# Side-chain swaps in a nanobody against a bleomycin resistance protein

The target was the bleomycin resistance protein from Microbacteriaceae, or possibly one domain of it.

Target sequence: MTTPWRGSSAAILPVADLQRAVDFYRGIGFEAEIAAVGGYAFVEAGGIRFHLSETVGFDPFVHAAMVYLYVDDVDAVHAAIDLEDAASLIYAELVARRSRGESLARIRPVQDESWGMREFSFADPDNNLIRVGTPLAVS

Starting nanobody, numbered sequentially rather than by an antibody scheme: QLQLVESGGGLVQAGGSMRLSCAASRNIASFLVGWHRQAPGKQRELVAKILGTATDYADSVKGRFTISRDNTKNTVYLQMNSLKVEDTAVYYCAALDIKGKEDYWGQGTQVTVSS

The predicted pose of the binder on its target:
Amino acid sequence: MTTPWRGSSAAILPVADLQRAVDFYRGIGFEAEIAAVGGYAFVEAGGIRFHLSETVGFDPFVHAAMVYLYVDDVDAVHAAIDLEDAASLIYAELVARRSRGESLARIRPVQDESWGMREFSFADPDNNLIRVGTPLAVS
Amino acid sequence: QLQLVESGGGLVQAGGSMRLSCAASRNIASFLVGWHRQAPGKQRELVAKILGTATDYADSVKGRFTISRDNTKNTVYLQMNSLKVEDTAVYYCAALDIKGKEDYWGQGTQVTVSS
Repeated sequence: MTTPWRGSSAAILPVADLQRAVDFYRGIGFEAEIAAVGGYAFVEAGGIRFHLSETVGFDPFVHAAMVYLYVDDVDAVHAAIDLEDAASLIYAELVARRSRGESLARIRPVQDESWGMREFSFADPDNNLIRVGTPLAVS
Repeated sequence: QLQLVESGGGLVQAGGSMRLSCAASRNIASFLVGWHRQAPGKQRELVAKILGTATDYADSVKGRFTISRDNTKNTVYLQMNSLKVEDTAVYYCAALDIKGKEDYWGQGTQVTVSS
């Protein structure tokens, strides 16, 4: 036995409004299920798994989390997400939406990054940053 | 099979304190454990939850209720302070195995807050 570390992992993302977050992830192609006990949800697609935990007193400018998702086809994933371009939103508008309890969801374009990844990112309604990428081909 | 048994409920005057206990039949250190309550004619609502060291509370009880656990006794507690008449409900302990997505519920314990 080379290691007892066998299994998988799942990030747990804090959210202010669990149903809103579940609806968001369903709308971008995930299956999502709220646990019968409430306050917690399971999100998955294509072997990618993470959880959502409803967090009272959540401040999206302080407590939001970040995760990195490795995908096979980053361009196809990006094309499947219909969100407001982050470049069109100034900071003052994000602050105003936070004050009104409105969704902060937004998306950035796909780029080739100097660290060897083709990637993009999007924020969910609670400002959790979801980075999505695949390694650049070596030639 | 996981059994959960709540205890510590009863009658208390408004402004008083009470501690509920949820004893598990086996180790629940890796479980999400929550206290829920259901007042007559209302839907069950999550009051407090704990996963690892992370705790969270409904706005209506924040600052008054504290969830904690003792893994050596497989027990989760709800300390309820500054109790109000609107806290009157049946309180349920629930445990979720977040790995297997299985949930378990206790039978409930009545908390009655009199004015």

All structures and outcomes described here were predicted by a model, and none was measured in an experiment.

## Trial 1: methionine in place of Asp56

With methionine in place of Asp56 in CDR2, predicted binding was weaker than for the starting design. The aspartate had rested against target Thr55 and Val56 and hydrogen-bonded to the Val56 backbone. The variant could not be placed reliably, but methionine probably could not replace that bond.

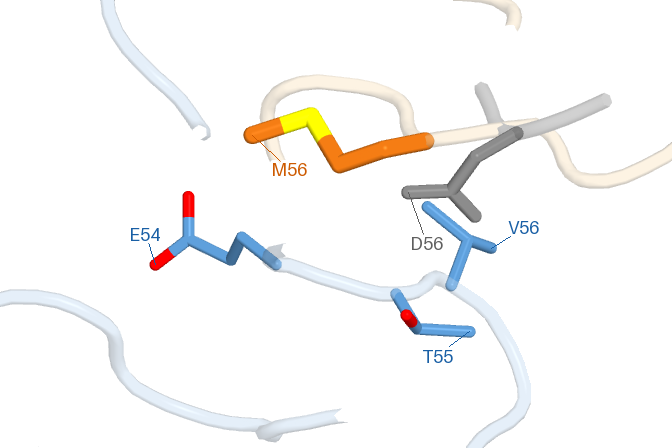
Methionine (new side chain, orange) in place of Asp56 (old side chain, gray), with target Glu54, Thr55 and Val56 in blue. Here and below, any dashes link polar atoms that lie close in one sampled model; the text goes by what most predictions agree on, which may be fewer bonds.

## Trial 2: phenylalanine in place of Leu96

Phenylalanine in place of Leu96 in CDR3 was predicted to be very harmful. The leucine had nestled among target Ala35, Val37, Tyr40 and Phe42, a largely hydrophobic patch. No dependable complex emerged; a larger, rigid ring may have been a poor fit.

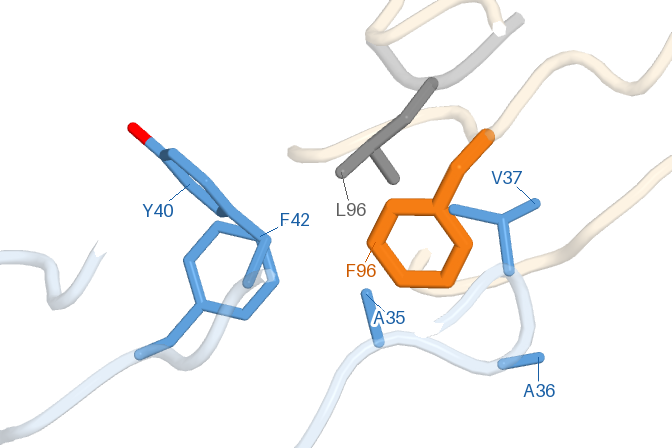
Phenylalanine in place of Leu96, with target Ala35, Val37, Tyr40 and Phe42.

## Trial 3: methionine in place of Leu96

Methionine in place of Leu96 reduced predicted binding. The variant's position on the target was uncertain. Because methionine is hydrophobic and close to leucine in size, the result suggested that the patch preferred leucine's branched shape.

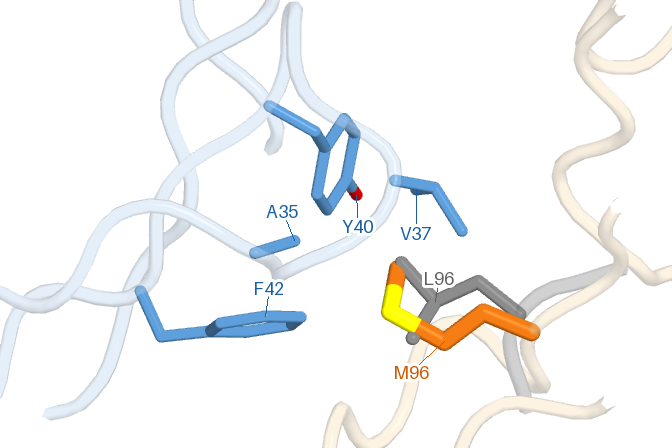
Methionine in place of Leu96, with target Ala35, Val37, Tyr40 and Phe42.

## Trial 4: asparagine, lysine and phenylalanine in place of Lys49, Asp56 and Asp103

This trial put asparagine in place of Lys49 and lysine in place of Asp56 in CDR2, with phenylalanine in place of Asp103 in CDR3. Predicted binding was far weaker. Lys49 had lain against target Gly39 and hydrogen-bonded to Ser53 and the Glu54 backbone, which a shorter asparagine might not reach. Binder Asp103 had contacted target Val37. The complex was unreliable, and this trial alone could not apportion blame.

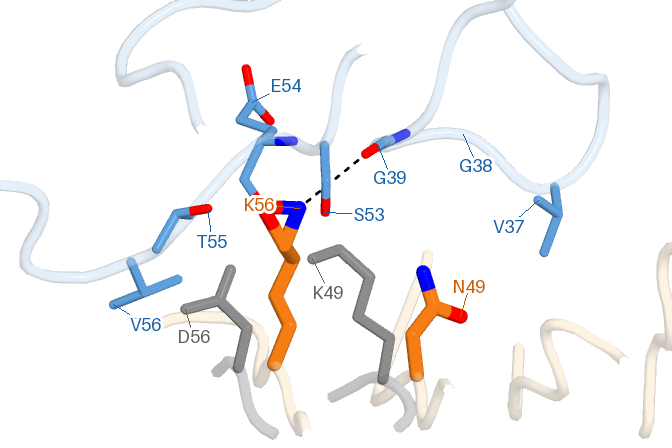
Lysine in place of Asp56 and asparagine in place of Lys49, with target Gly39, Ser53, Glu54 and Val56.

## Trial 5: lysine in place of Asp56

Lysine in place of Asp56, by itself, was far inferior by the score. This swap was therefore enough for a large loss, though its previous companions were not thereby cleared. No trustworthy structure resulted, but a long, positive side chain seemed ill suited to aspartate's role beside the target Val56 backbone.

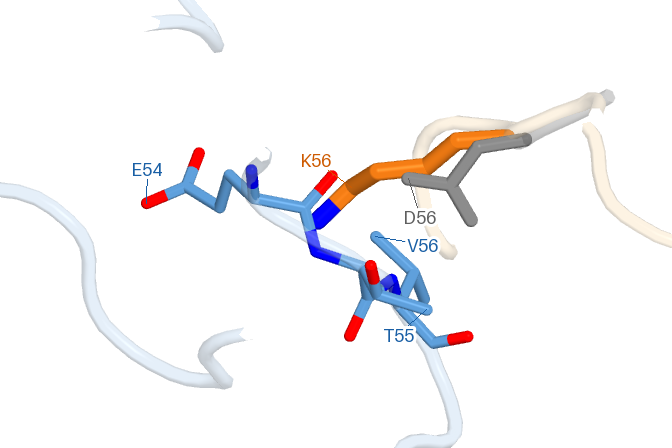
Lysine in place of Asp56, overlaid on the earlier design's pose, with target Glu54, Thr55 and Val56.

## Trial 6: asparagine in place of Lys101

Asparagine in place of Lys101 in CDR3 left predicted binding essentially unchanged, and the swap was not kept. Asparagine preserved the contact with target Phe42 and added a hydrogen bond to target Glu33, while binder Asp103 lost contact with target Val37. A new hydrogen bond need not pay, since it often just replaces one to water.

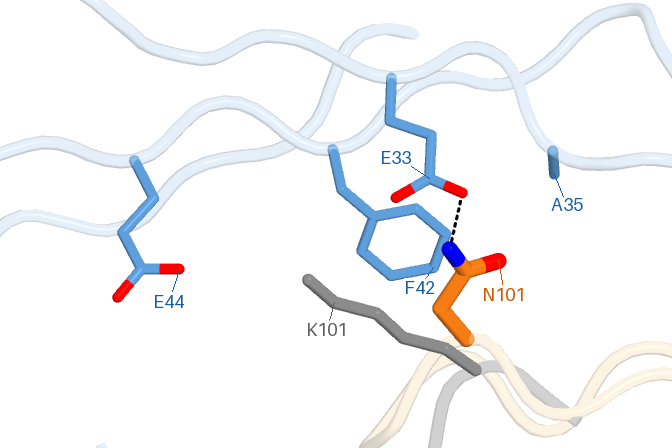
Asparagine in place of Lys101, with target Glu33, Ala35, Phe42 and Glu44.

## Trial 7: isoleucine in place of Leu32

The design with isoleucine in place of Leu32 in CDR1 was predicted to bind worse. Leucine had leaned on target Tyr40. Branching nearer the backbone may have spoiled that fit, although the modelled complex was too uncertain to tell.

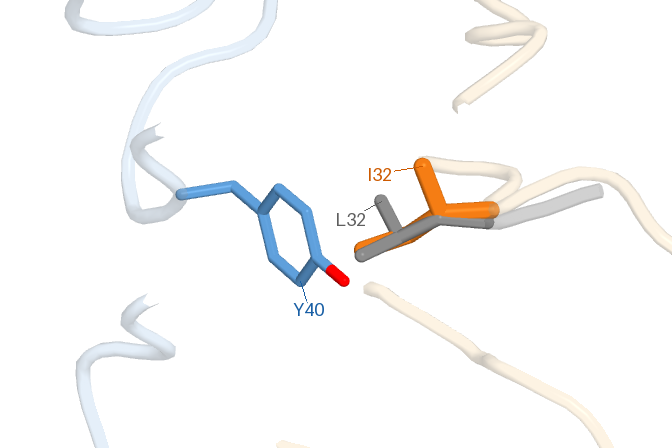
Isoleucine in place of Leu32, with target Tyr40.

## Trial 8: valine in place of Leu51

Valine in place of Leu51 in CDR2 was predicted to be harmful. Leucine had only grazed target Ile12 and Tyr40, and the variant had no reliable placement, so the contacts did not explain the loss.

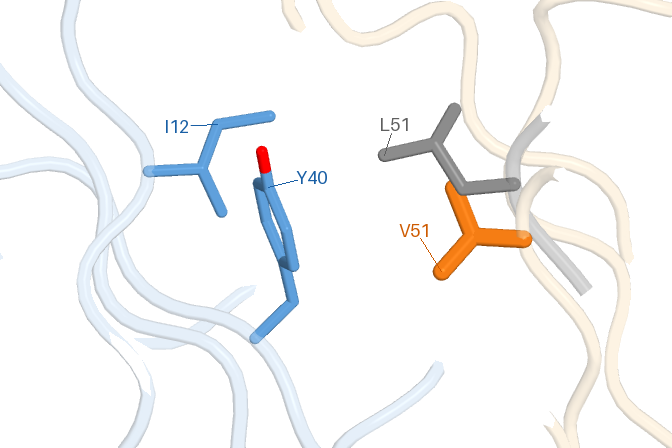
Valine in place of Leu51, with target Ile12 and Tyr40.

## Trial 9: methionine, glycine and phenylalanine in place of Leu51, Asp56 and Ile98

Together, methionine in place of Leu51, glycine in place of Asp56 and phenylalanine in place of Ile98 greatly reduced predicted binding. Ile98, in CDR3, had sat against target Tyr40, Phe42 and His51. Crowding there or removal of the Asp56 side chain could have contributed, but there was no credible complex to inspect. The starting design remained the current lead.

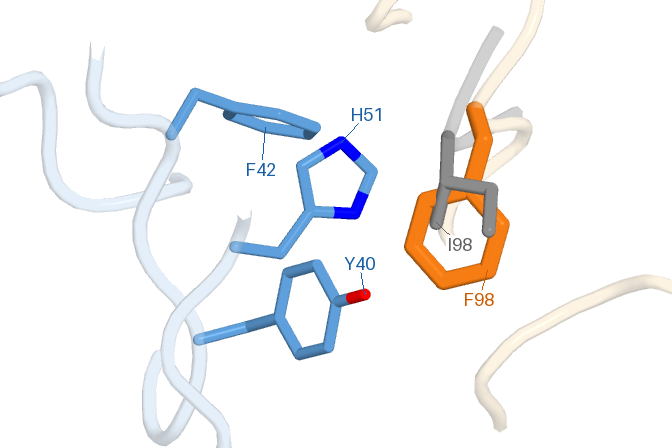
Phenylalanine in place of Ile98, with target Tyr40, Phe42 and His51.

## Trial 10: tryptophan in place of Ala58

With tryptophan in place of Ala58 in CDR2, predicted binding was stronger, and this design became the current lead. Alanine had scarcely reached target Val56, whereas tryptophan lay against both Glu54 and Val56. Its broad ring probably buried more of that target loop, outweighing the lost contact between binder Ile98 and target His51.

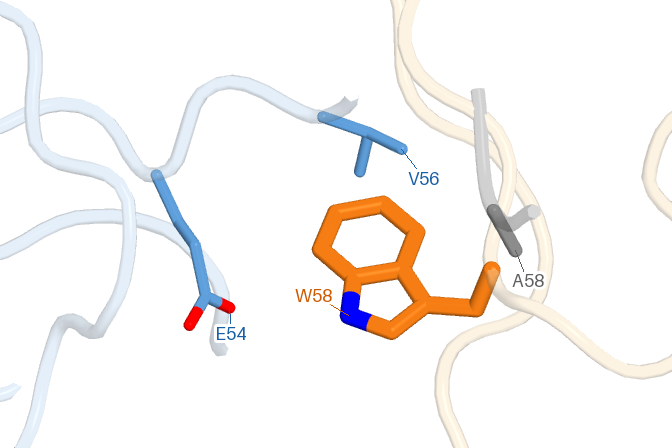
Tryptophan in place of Ala58, with target Glu54 and Val56.

## Trial 11: tyrosine in place of Leu96

Tyrosine in place of Leu96 gave a design predicted to bind much worse than the current lead. Its placement was doubtful, but the outcome echoed phenylalanine's, suggesting that the patch around target Val37 and Tyr40 accommodated rings poorly.

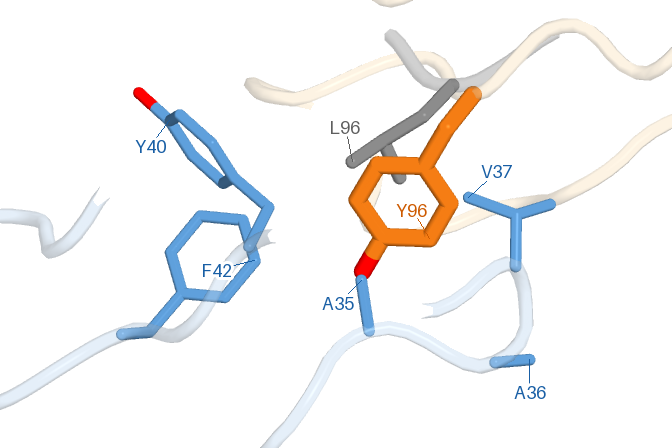
Tyrosine in place of Leu96, with target Ala35, Val37, Tyr40 and Phe42.

## Trial 12: histidine in place of Tyr57

Histidine in place of Tyr57 in CDR2 was predicted to be helpful, and it joined Trp58 in the current lead. Old and new residues alike merely brushed target Val56, so the contacts left the gain unexplained.

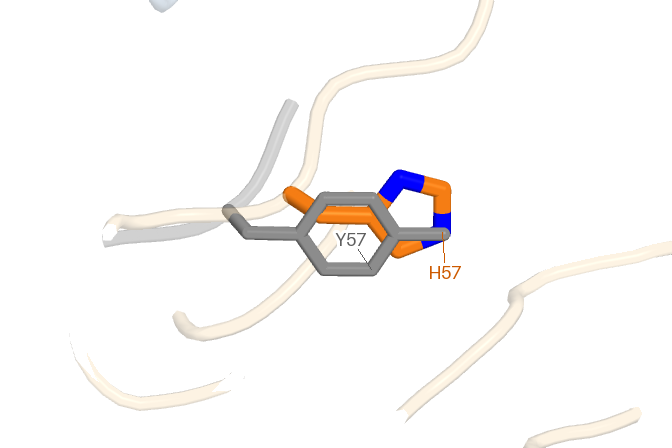
Histidine in place of Tyr57, with no target residue near enough to draw.

## Trial 13: asparagine in place of Asp56

Asparagine in place of Asp56 weakened predicted binding and was dropped. It kept the hydrogen bond to the target Val56 backbone, but its packing shifted from Val56 to Thr55. Meanwhile, binder Lys49 traded packing against target Gly39 for a hydrogen bond to that residue's backbone. Hydrogen bonding alone was apparently insufficient at position 56; aspartate's charge or exact fit may also have mattered.

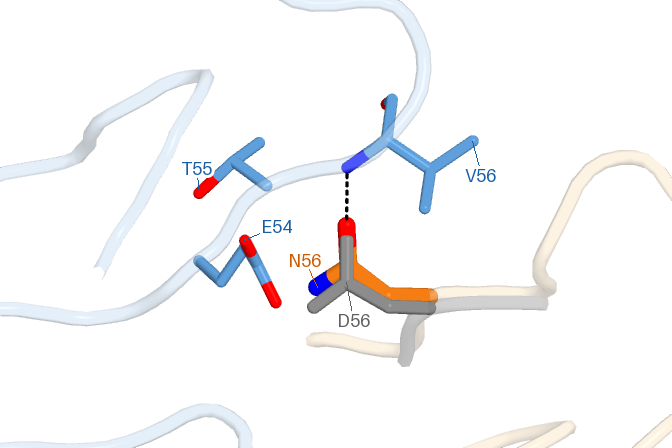
Asparagine in place of Asp56, with target Glu54, Thr55 and Val56.

## Trial 14: methionine, arginine and glycine in place of Leu32, Gly100 and Asp103

Methionine in place of Leu32 came with two CDR3 swaps, arginine in place of Gly100 and glycine in place of Asp103. Predicted binding improved, and all three entered the current lead.

The flexible methionine retained contact with target Tyr40 and also reached Gly39. Binder position 100 made no lasting target contact before or after, Gly103 only skimmed target Val37, and binder Leu51 lost packing against Tyr40. Methionine's reach was a plausible contributor, but no swap was tested alone.

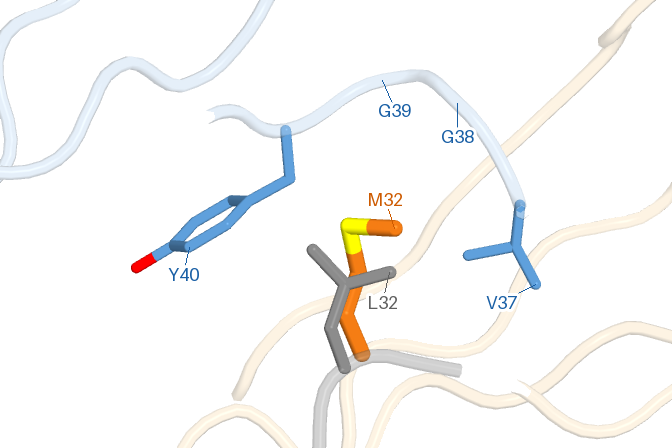
Methionine in place of Leu32, with target Val37, Gly38, Gly39 and Tyr40.

## Trial 15: phenylalanine in place of Leu96

Phenylalanine in place of Leu96, now tried in the current lead, was far inferior by the score. The ring kept leucine's contacts with target Ala35 and Val37 but met Phe42 instead of Tyr40. Binder Lys101 gained a salt bridge to target Glu33, which apparently could not make up for the altered hydrophobic fit.

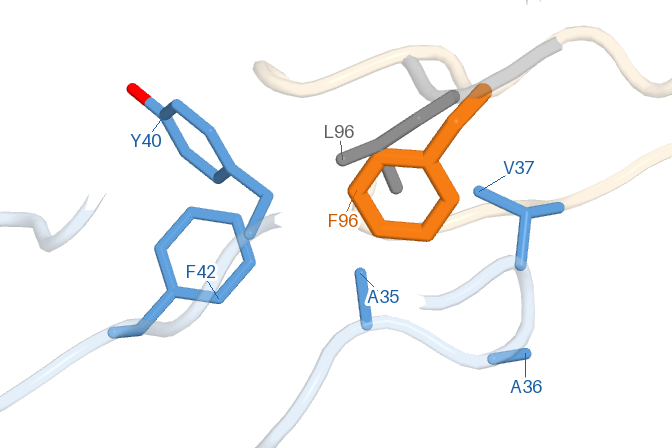
Phenylalanine in place of Leu96, with target Ala35, Val37, Tyr40 and Phe42.

## Trial 16: leucine, valine and leucine in place of Met32, Ile98 and Tyr104

Combining leucine in place of Met32, valine in place of Ile98 and leucine in place of Tyr104 reduced predicted binding. Binder Leu32 lost target Gly39 and the shorter Val98 lost target Phe42, though both still met Tyr40. CDR3 position 104 stayed at the fringe of target Val37. Thinner packing was a likely cause, but the swaps' effects could not be separated.

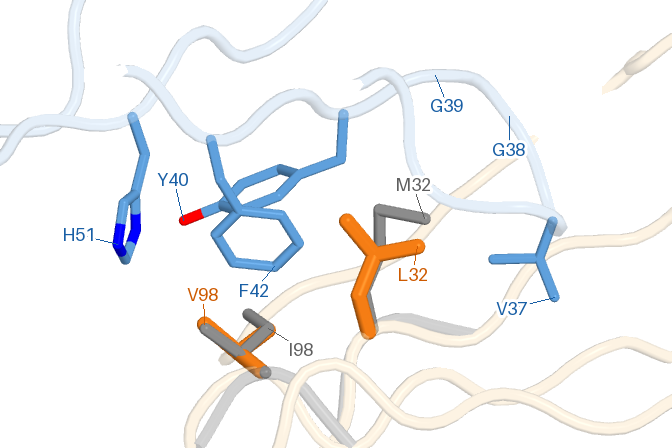
Valine in place of Ile98 and leucine in place of Met32, with target Gly39, Tyr40, Phe42 and His51.

## The design with Met32, His57, Trp58, Arg100 and Gly103

The best design came from trial 14 and included the swaps from trials 10 and 12. It was predicted to bind far better than the starting nanobody, with moderate confidence in its modelled interface.

Final sequence: QLQLVESGGGLVQAGGSMRLSCAASRNIASFMVGWHRQAPGKQRELVAKILGTATDHWDSVKGRFTISRDNTKNTVYLQMNSLKVEDTAVYYCAALDIKRKEGYWGQGTQVTVSS

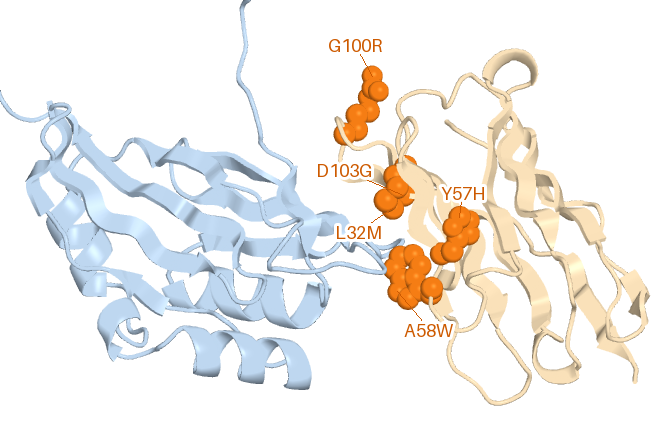
The whole final complex, with the target pale blue, the binder pale orange and side chains that differ from the start as orange spheres.

## What the predictions favored

On the target's hydrophobic patch, the predictions favored aliphatic side chains. Binder Leu96 met target Ala35, Val37 and Tyr40, Ile98 met target Tyr40 and Phe42, and Met32 covered target Gly39 and Tyr40. The case for Leu96 was clearest, since the evidence for Ile98 and Met32 came from combined swaps. Binder His36, Ala94 and Trp105 also engaged target Val37 but were never varied.

Along target Ser53 to Val56, the predictions favored polar anchors beside a broad ring: hydrogen bonds from binder Lys49 and Asp56, with tryptophan at 58. Histidine was preferred at 57 for reasons the contacts did not reveal, while 101 tolerated lysine or asparagine.

The binder swaps to avoid, by these predictions, were aromatic rings or methionine at 96, isoleucine at 32, valine at 51, and the replacements tried for Asp56, including even the closely similar asparagine.